# Side-chain changes in a minibinder against a Lactobacillaceae thioredoxin

Target, thioredoxin from Lactobacillaceae: MKGGVHMAVLEVTDQNFADETGTGLTVTNFHATWCGSCQMMTPIISKLAEEMNGTVKFANMDMDQNPYVARYYGIKSLPTMLVRRDGKVVKIIVGVRSVSRLRAEIKQLE

Starting binder: MKIKSKFGVEVDVSGFTRREVRRAERLVERAARLYPDDTVEDIDLFRNGKDLPAIATLKAPDGTKHVFVIKIRGEKAEIIRIE

The two are predicted to dock like this:
Amino acid sequence: MKGGVHMAVLEVTDQNFADETGTGLTVTNFHATWCGSCQMMTPIISKLAEEMNGTVKFANMDMDQNPYVARYYGIKSLPTMLVRRDGKVVKIIVGVRSVSRLRAEIKQLE
Amino acid sequence: MKIKSKFGVEVDVSGFTRREVRRAERLVERAARLYPDDTVEDIDLFRNGKDLPAIATLKAPDGTKHVFVIKIRGEKAEIIRIE
């Protein structure tokens, strides 16, 4: 069995959102514990974070514990992926996406 | 109820005392000093439990936005940049 370093996707907060996701192409996956379909996105985000390491930064954000960024961006449905380039919104992806679909959507924004 | 703030933008102050609004405005002014060429574009006052957060949006002449969460709880206040 090959050993490898698993890099967990950062869980960002209202406090560190700007610093952690303000540079480069970033994808922030908004979730909450009451959102059953959000659980489907966790492994998908992790897989793409490994695939695109160095080109796209992925983060997860719990909107119940961190309501202010979500309020500012008007996040109303979950899961939602907020895609920003150098801090500016370039796409908002609402709803569950397969790994192949999300990969394609993000590749279009590179 | 909407009023015109000291920054010239309309703010919904429903459910807030005059003291609370003035304190939020002073904290927005403090955040705005970090970007003296920016204008205040929006102030969103709301409650979150016992917290009295405001989200202030500042806009630079080139269109760049600087966005701050202002959290007020009792005597404590915190200004957090989110954009």

All structures and binding outcomes reported here are computed, not measured.

Step 1. The binder's C-terminal Glu83, which hydrogen-bonds to target Tyr72 and Tyr73, changes to Ala. The binder is predicted to gain affinity over the starting design, and the variant becomes the incumbent, the best design so far. Ala83 only grazes target Ala18 and Tyr73. The lost hydrogen bonds may not have repaid the cost of drawing a carboxylate out of water.

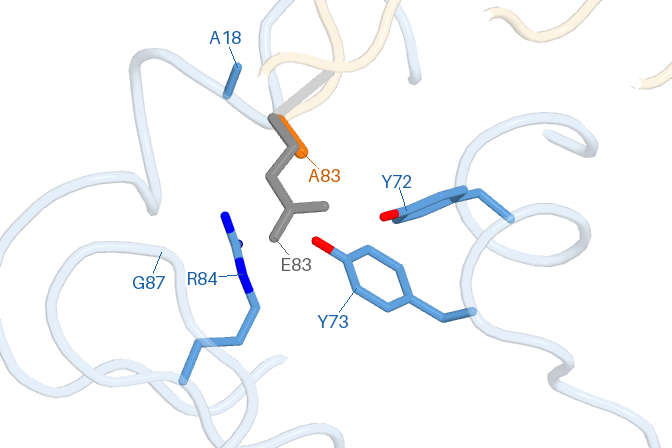
Glu83 to Ala near target Ala18, Tyr72 and Tyr73, with the old side chain in gray, the new one in orange and target residues in blue. The close-ups each come from a single predicted structure, whose polar contacts are dashed; the description keeps to bonds found in a majority of the models.

Step 2. Binder Ile82, which packs against target Val69 and Tyr72, changes to Phe. The variant is modelled as a severely compromised binder and is dropped. It cannot be placed reliably on the target, so its contacts are unknown. A rigid ring may be too large for the space that isoleucine fills.

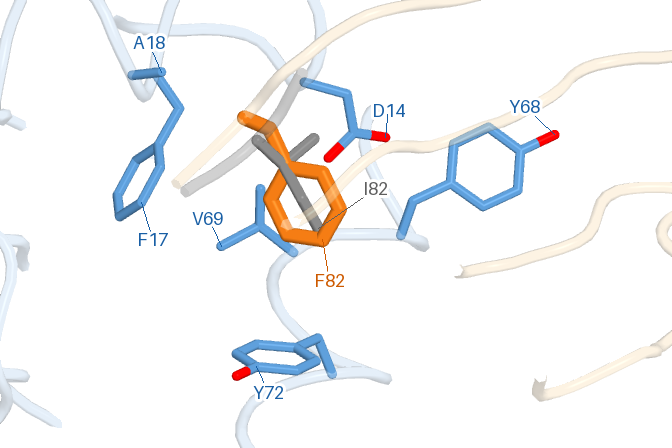
Ile82 to Phe, with target Phe17, Tyr68, Val69 and Tyr72 among the surrounding residues.

Step 3. Binder Arg81, the salt-bridge partner of target Asp19, changes to Leu. This binder is expected to bind less avidly than the incumbent, so Arg81 stays. Leu81 rests against target Ala18, but this small hydrophobic contact apparently does not make up for the lost charge pair.

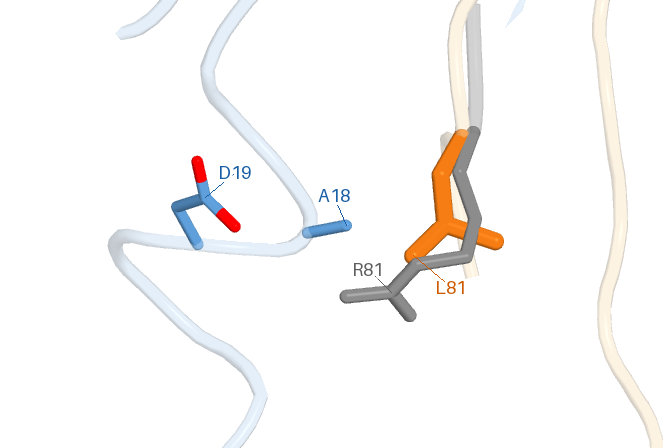
Arg81 to Leu beside target Ala18 and Asp19.

Step 4. Binder Phe46, which lies on strand 3 against target Tyr68 and Arg71, changes to Arg. The change is predicted to disfavor binding strongly and is not kept. Arg46 still touches Arg71, bringing two positive charges together, but no longer reaches Tyr68. Binder Ile55 also loses its packing on target Tyr72. Lost aromatic packing is a likely cause, and repulsion may add to it.

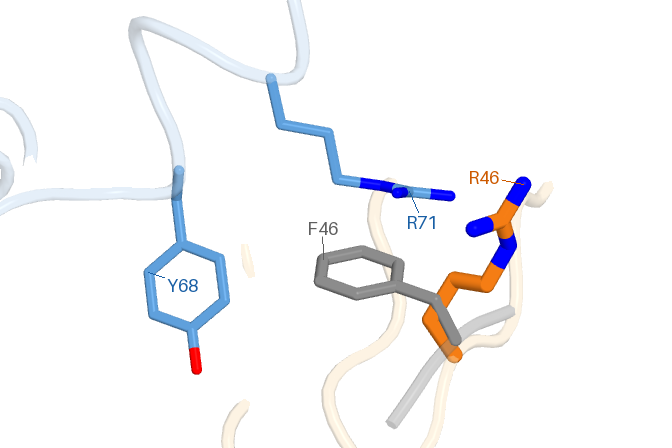
Phe46 to Arg beside target Tyr68 and Arg71.

Step 5. Two binder changes come together: Phe46 to Asp, at the contact with target Tyr68 and Arg71, and Thr57 to Met, at a residue that only brushes target Tyr72. The variant is predicted to bind far less avidly than the incumbent and is discarded. The modelled complex is too uncertain to assign contacts. Aspartate could in principle pair with Arg71, but it cannot supply a ring's packing surface. The two changes cannot be judged separately.

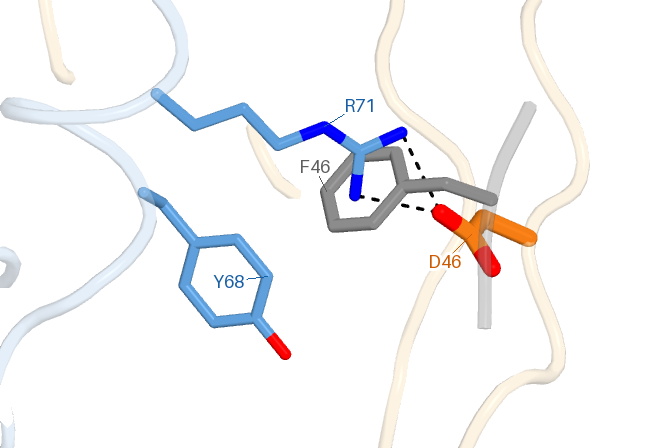
Phe46 to Asp, shown with target Tyr68 and Arg71.

Step 6. Binder Thr57, in light contact with target Tyr72, changes to Asn. A large loss in affinity is predicted, and the incumbent stands. Asn57 touches Tyr72 just as lightly, so the contacts do not explain the result. Threonine is branched at its β-carbon and suits a strand better than asparagine does, so it may help hold strand 4 in shape.

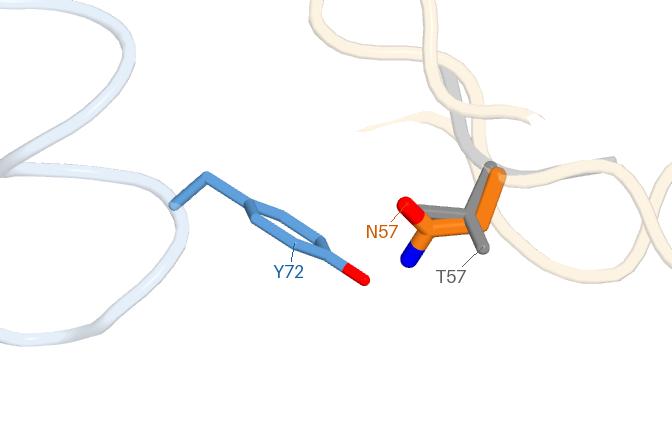
Thr57 to Asn near target Tyr72.

Step 7. Binder Pro53, which sits on strand 4 against target Tyr68, changes to Ala. The variant behaves as an improved binder in the model and becomes the incumbent, with Ala83 retained. Ala53 packs on the same tyrosine, so no new contact accounts for the gain. Alanine is smaller and frees the backbone from proline's ring, which may let the strand settle against Tyr68.

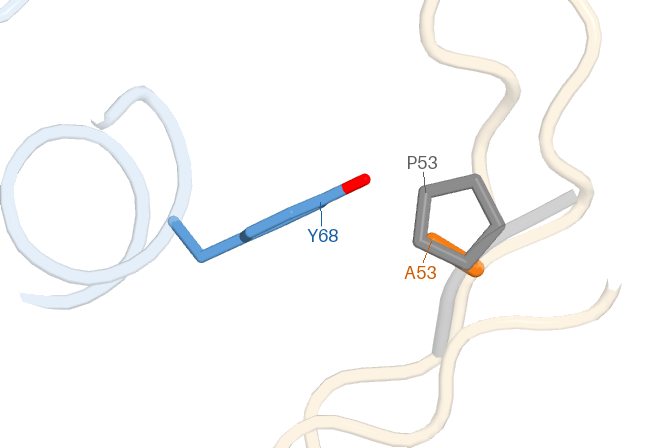
Pro53 to Ala beside target Tyr68.

Step 8. The binder changes are Asn48 to Gln and Lys59 to Arg. Asn48 hydrogen-bonds to target Tyr68 and packs against it, while Lys59 has no lasting contact with the target. This binder is expected to bind more avidly than the incumbent, and both changes are carried forward. Gln48 gives up the hydrogen bond but packs on target Pro67 as well as Tyr68, and Arg59 makes no persistent contact. Glutamine's longer reach is a plausible explanation, although neither change is tested alone.

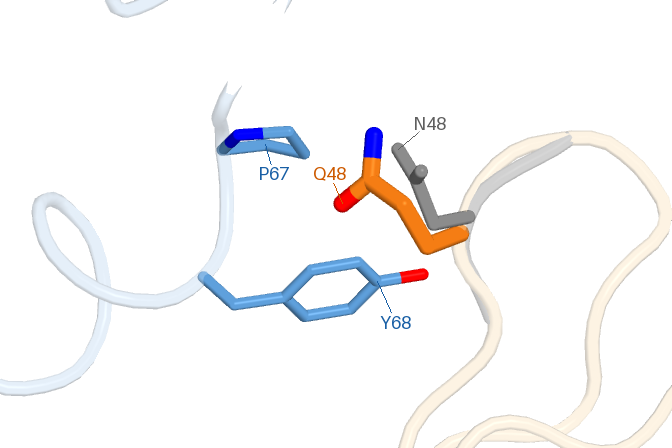
Asn48 to Gln beside target Pro67 and Tyr68.

Step 9. Binder Asp12 to Asn, at a position with no regular target contact, accompanies Phe46 to Arg, which removes the ring lying on target Tyr68 and Arg71. The pair is predicted to disfavor binding strongly and is set aside. Asn12 forms no stable contact, and Arg46 again sits near the like charge of Arg71. Binder Ile82 gains packing on Tyr68, but binder Gln48 and Ile55 lose target Pro67 and Tyr72, respectively. Step 4 suggests that Arg46 is enough to explain the loss.

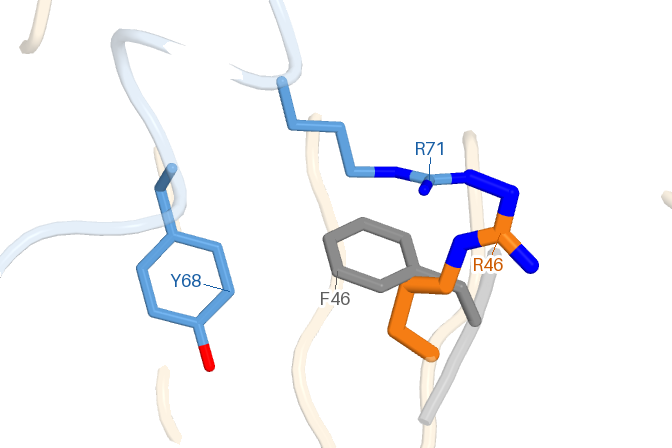
Phe46 to Arg, with target Tyr68 and Arg71 drawn.

Step 10. Binder Phe46, still packed on target Tyr68 and Arg71, changes to Lys. The model indicates much less avid binding, so the incumbent is unchanged. Lys46 packs only on Arg71, and binder Ile55 loses target Tyr72. No close approach of like charges appears here, which points to the missing ring and its Tyr68 contact as the problem lysine and arginine share.

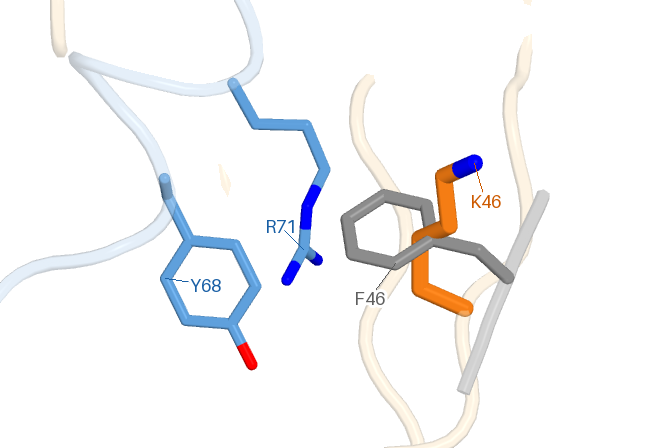
Phe46 to Lys beside target Tyr68 and Arg71.

Step 11. Binder Ala53, against target Tyr68, changes to Ile, and binder Glu78, which skims target Gln15, changes to Lys. The binder is predicted to lose affinity relative to the incumbent, and neither change is kept. Ile53 still packs on Tyr68, Lys78 hydrogen-bonds to Gln15, and binder Gln48 gains a hydrogen bond to Tyr68. However, Gln48 loses target Pro67 and binder Ile55 loses target Tyr72. A bulkier residue 53 may displace the neighboring packing, consistent with step 7, but Lys78 could also contribute.

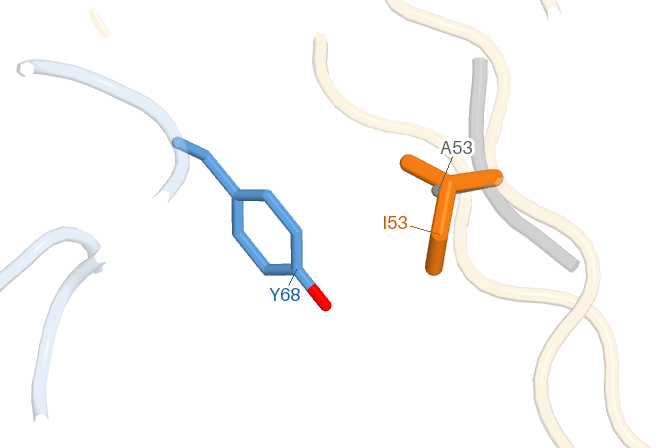
Ala53 to Ile beside target Tyr68.

Step 12. The binder's Val69, which lies on strand 5 against target Tyr68, changes to Trp. The variant is modelled as a far weaker binder and is dropped. No dependable binding arrangement emerges. The indole ring probably needs more room than the tyrosine leaves it.

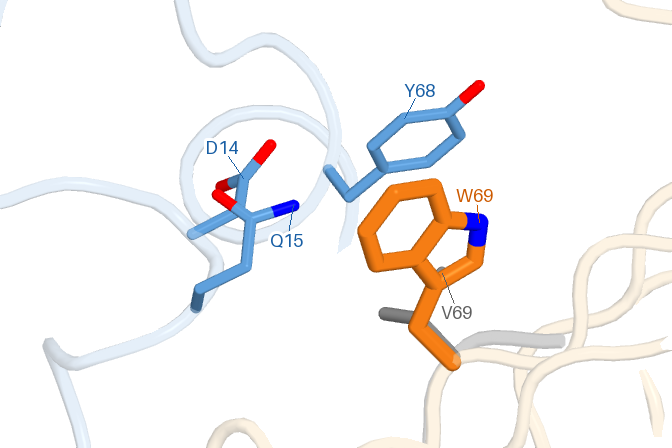
Binder Val69 to Trp, with target Asp14, Gln15 and Tyr68.

Step 13. Binder Phe46 to Arg is tried alone on the current incumbent, where the phenylalanine contacts target Tyr68 and Arg71. This binder is expected to bind far less avidly, and Phe46 stays. Arg46 once more touches Arg71 with like charges close together. Binder Ile55 trades its packing on target Tyr72 for Tyr68. The changes adopted since step 4 apparently do not compensate for the missing ring.

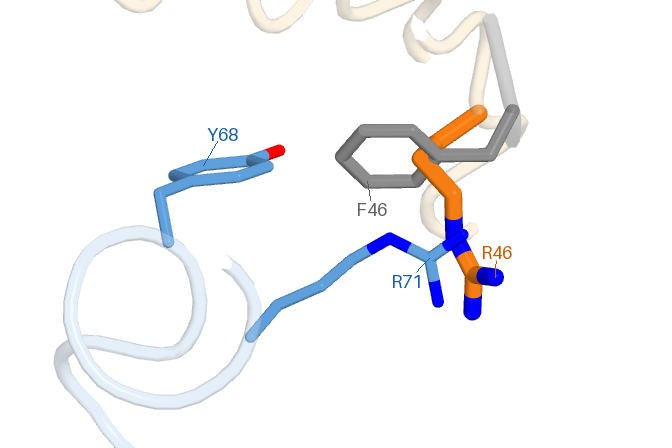
Phe46 to Arg next to target Tyr68 and Arg71.

Step 14. Binder Val11, which has no consistent target contact, changes to Leu, while Phe46, against target Tyr68 and Arg71, changes to Arg. The combination is computed to disfavor binding strongly and is not adopted. Leu11 stays out of steady contact, Arg46 lies against the positive Arg71, and binder Gln48 loses target Pro67. Binder Ile55 keeps target Tyr72 this time, so the recurring penalty seems to arise at position 46 itself.

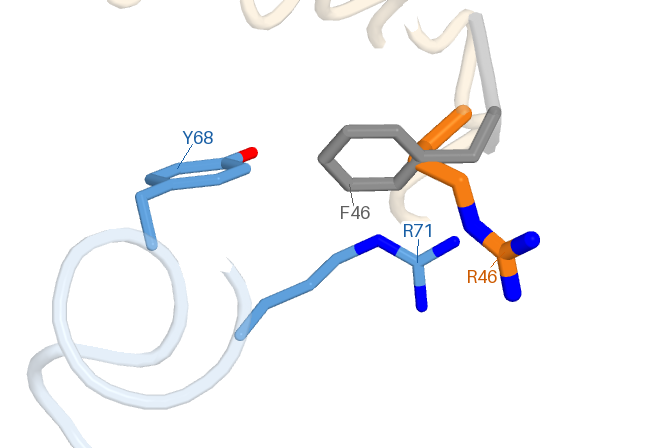
Phe46 to Arg, shown with target Tyr68 and Arg71.

Step 15. Binder Leu45, on strand 3 but without a lasting target contact, changes to Phe. The variant is predicted to bind about as well as the incumbent, which remains in place. Phe45 makes no such contact either. Side chains alternate faces along a strand, so this one probably points away from the surface that binder Asp44 and Phe46 present to the target.

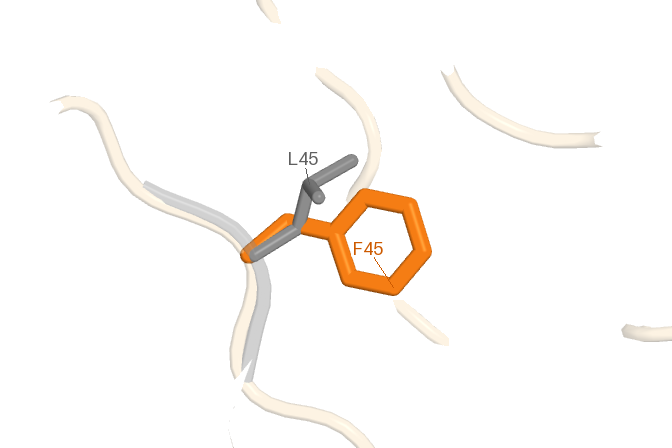
Leu45 to Phe, with no target residue close enough to draw.

Step 16. Binder Thr17, a loop residue outside the interface, changes to Ser. Predicted affinity is on a par with the incumbent's, and the change is not carried forward. Ser17 likewise makes no steady target contact, and this conservative swap presumably leaves the binding face undisturbed.

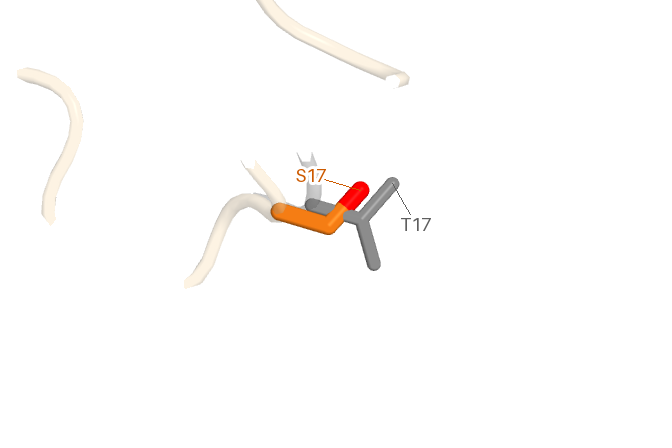
Thr17 to Ser, with no target residue near enough to show.

The best design overall is the incumbent from step 8, carrying Asn48 to Gln, Pro53 to Ala, Lys59 to Arg and Glu83 to Ala. It is predicted to bind far better than the starting design, and its interface is modelled with confidence.

Final binder: MKIKSKFGVEVDVSGFTRREVRRAERLVERAARLYPDDTVEDIDLFRQGKDLAAIATLRAPDGTKHVFVIKIRGEKAEIIRIA

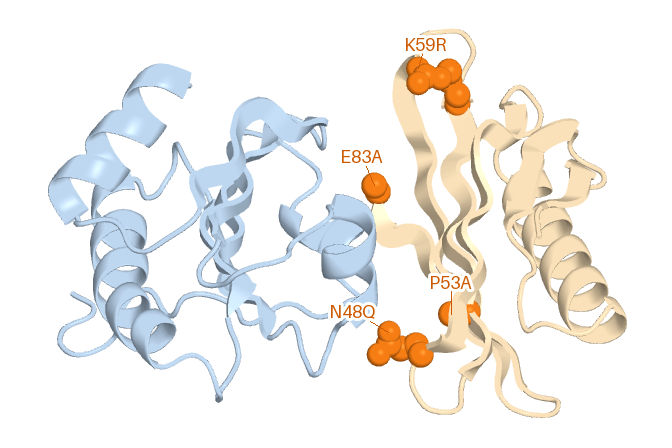
The final complex, with the target in pale blue, the binder in pale orange and the side chains that differ from the start as orange spheres.

The predictions favor a binder whose strands cover the target's helical Tyr68, Arg71 and Tyr72 with closely fitting, mostly nonpolar side chains. Binder Phe46 packs on Tyr68 and Arg71, and every charged replacement tried there is disfavored. Binder Ala53, Val69 and Lys71 also meet Tyr68, with a small residue apparently preferred at 53. Binder Gln48, adopted together with Arg59, extends the contact to target Pro67. Binder Ile55, Val67 and Ile82 cover Tyr72, and Ile82 also touches the target's Val69.

Around this core, the predictions favor keeping the salt bridge from binder Arg81 to target Asp19, Thr over Asn at binder position 57, and Ala over Glu at 83. The salt bridge from binder Asp44 to target Arg71 and the packing of binder Ile80 on target Gln15 persist but are not tested. The changes to avoid are charged residues at binder position 46, large aromatic rings at 69 and 82, and hydrogen bonds gained at the expense of packing.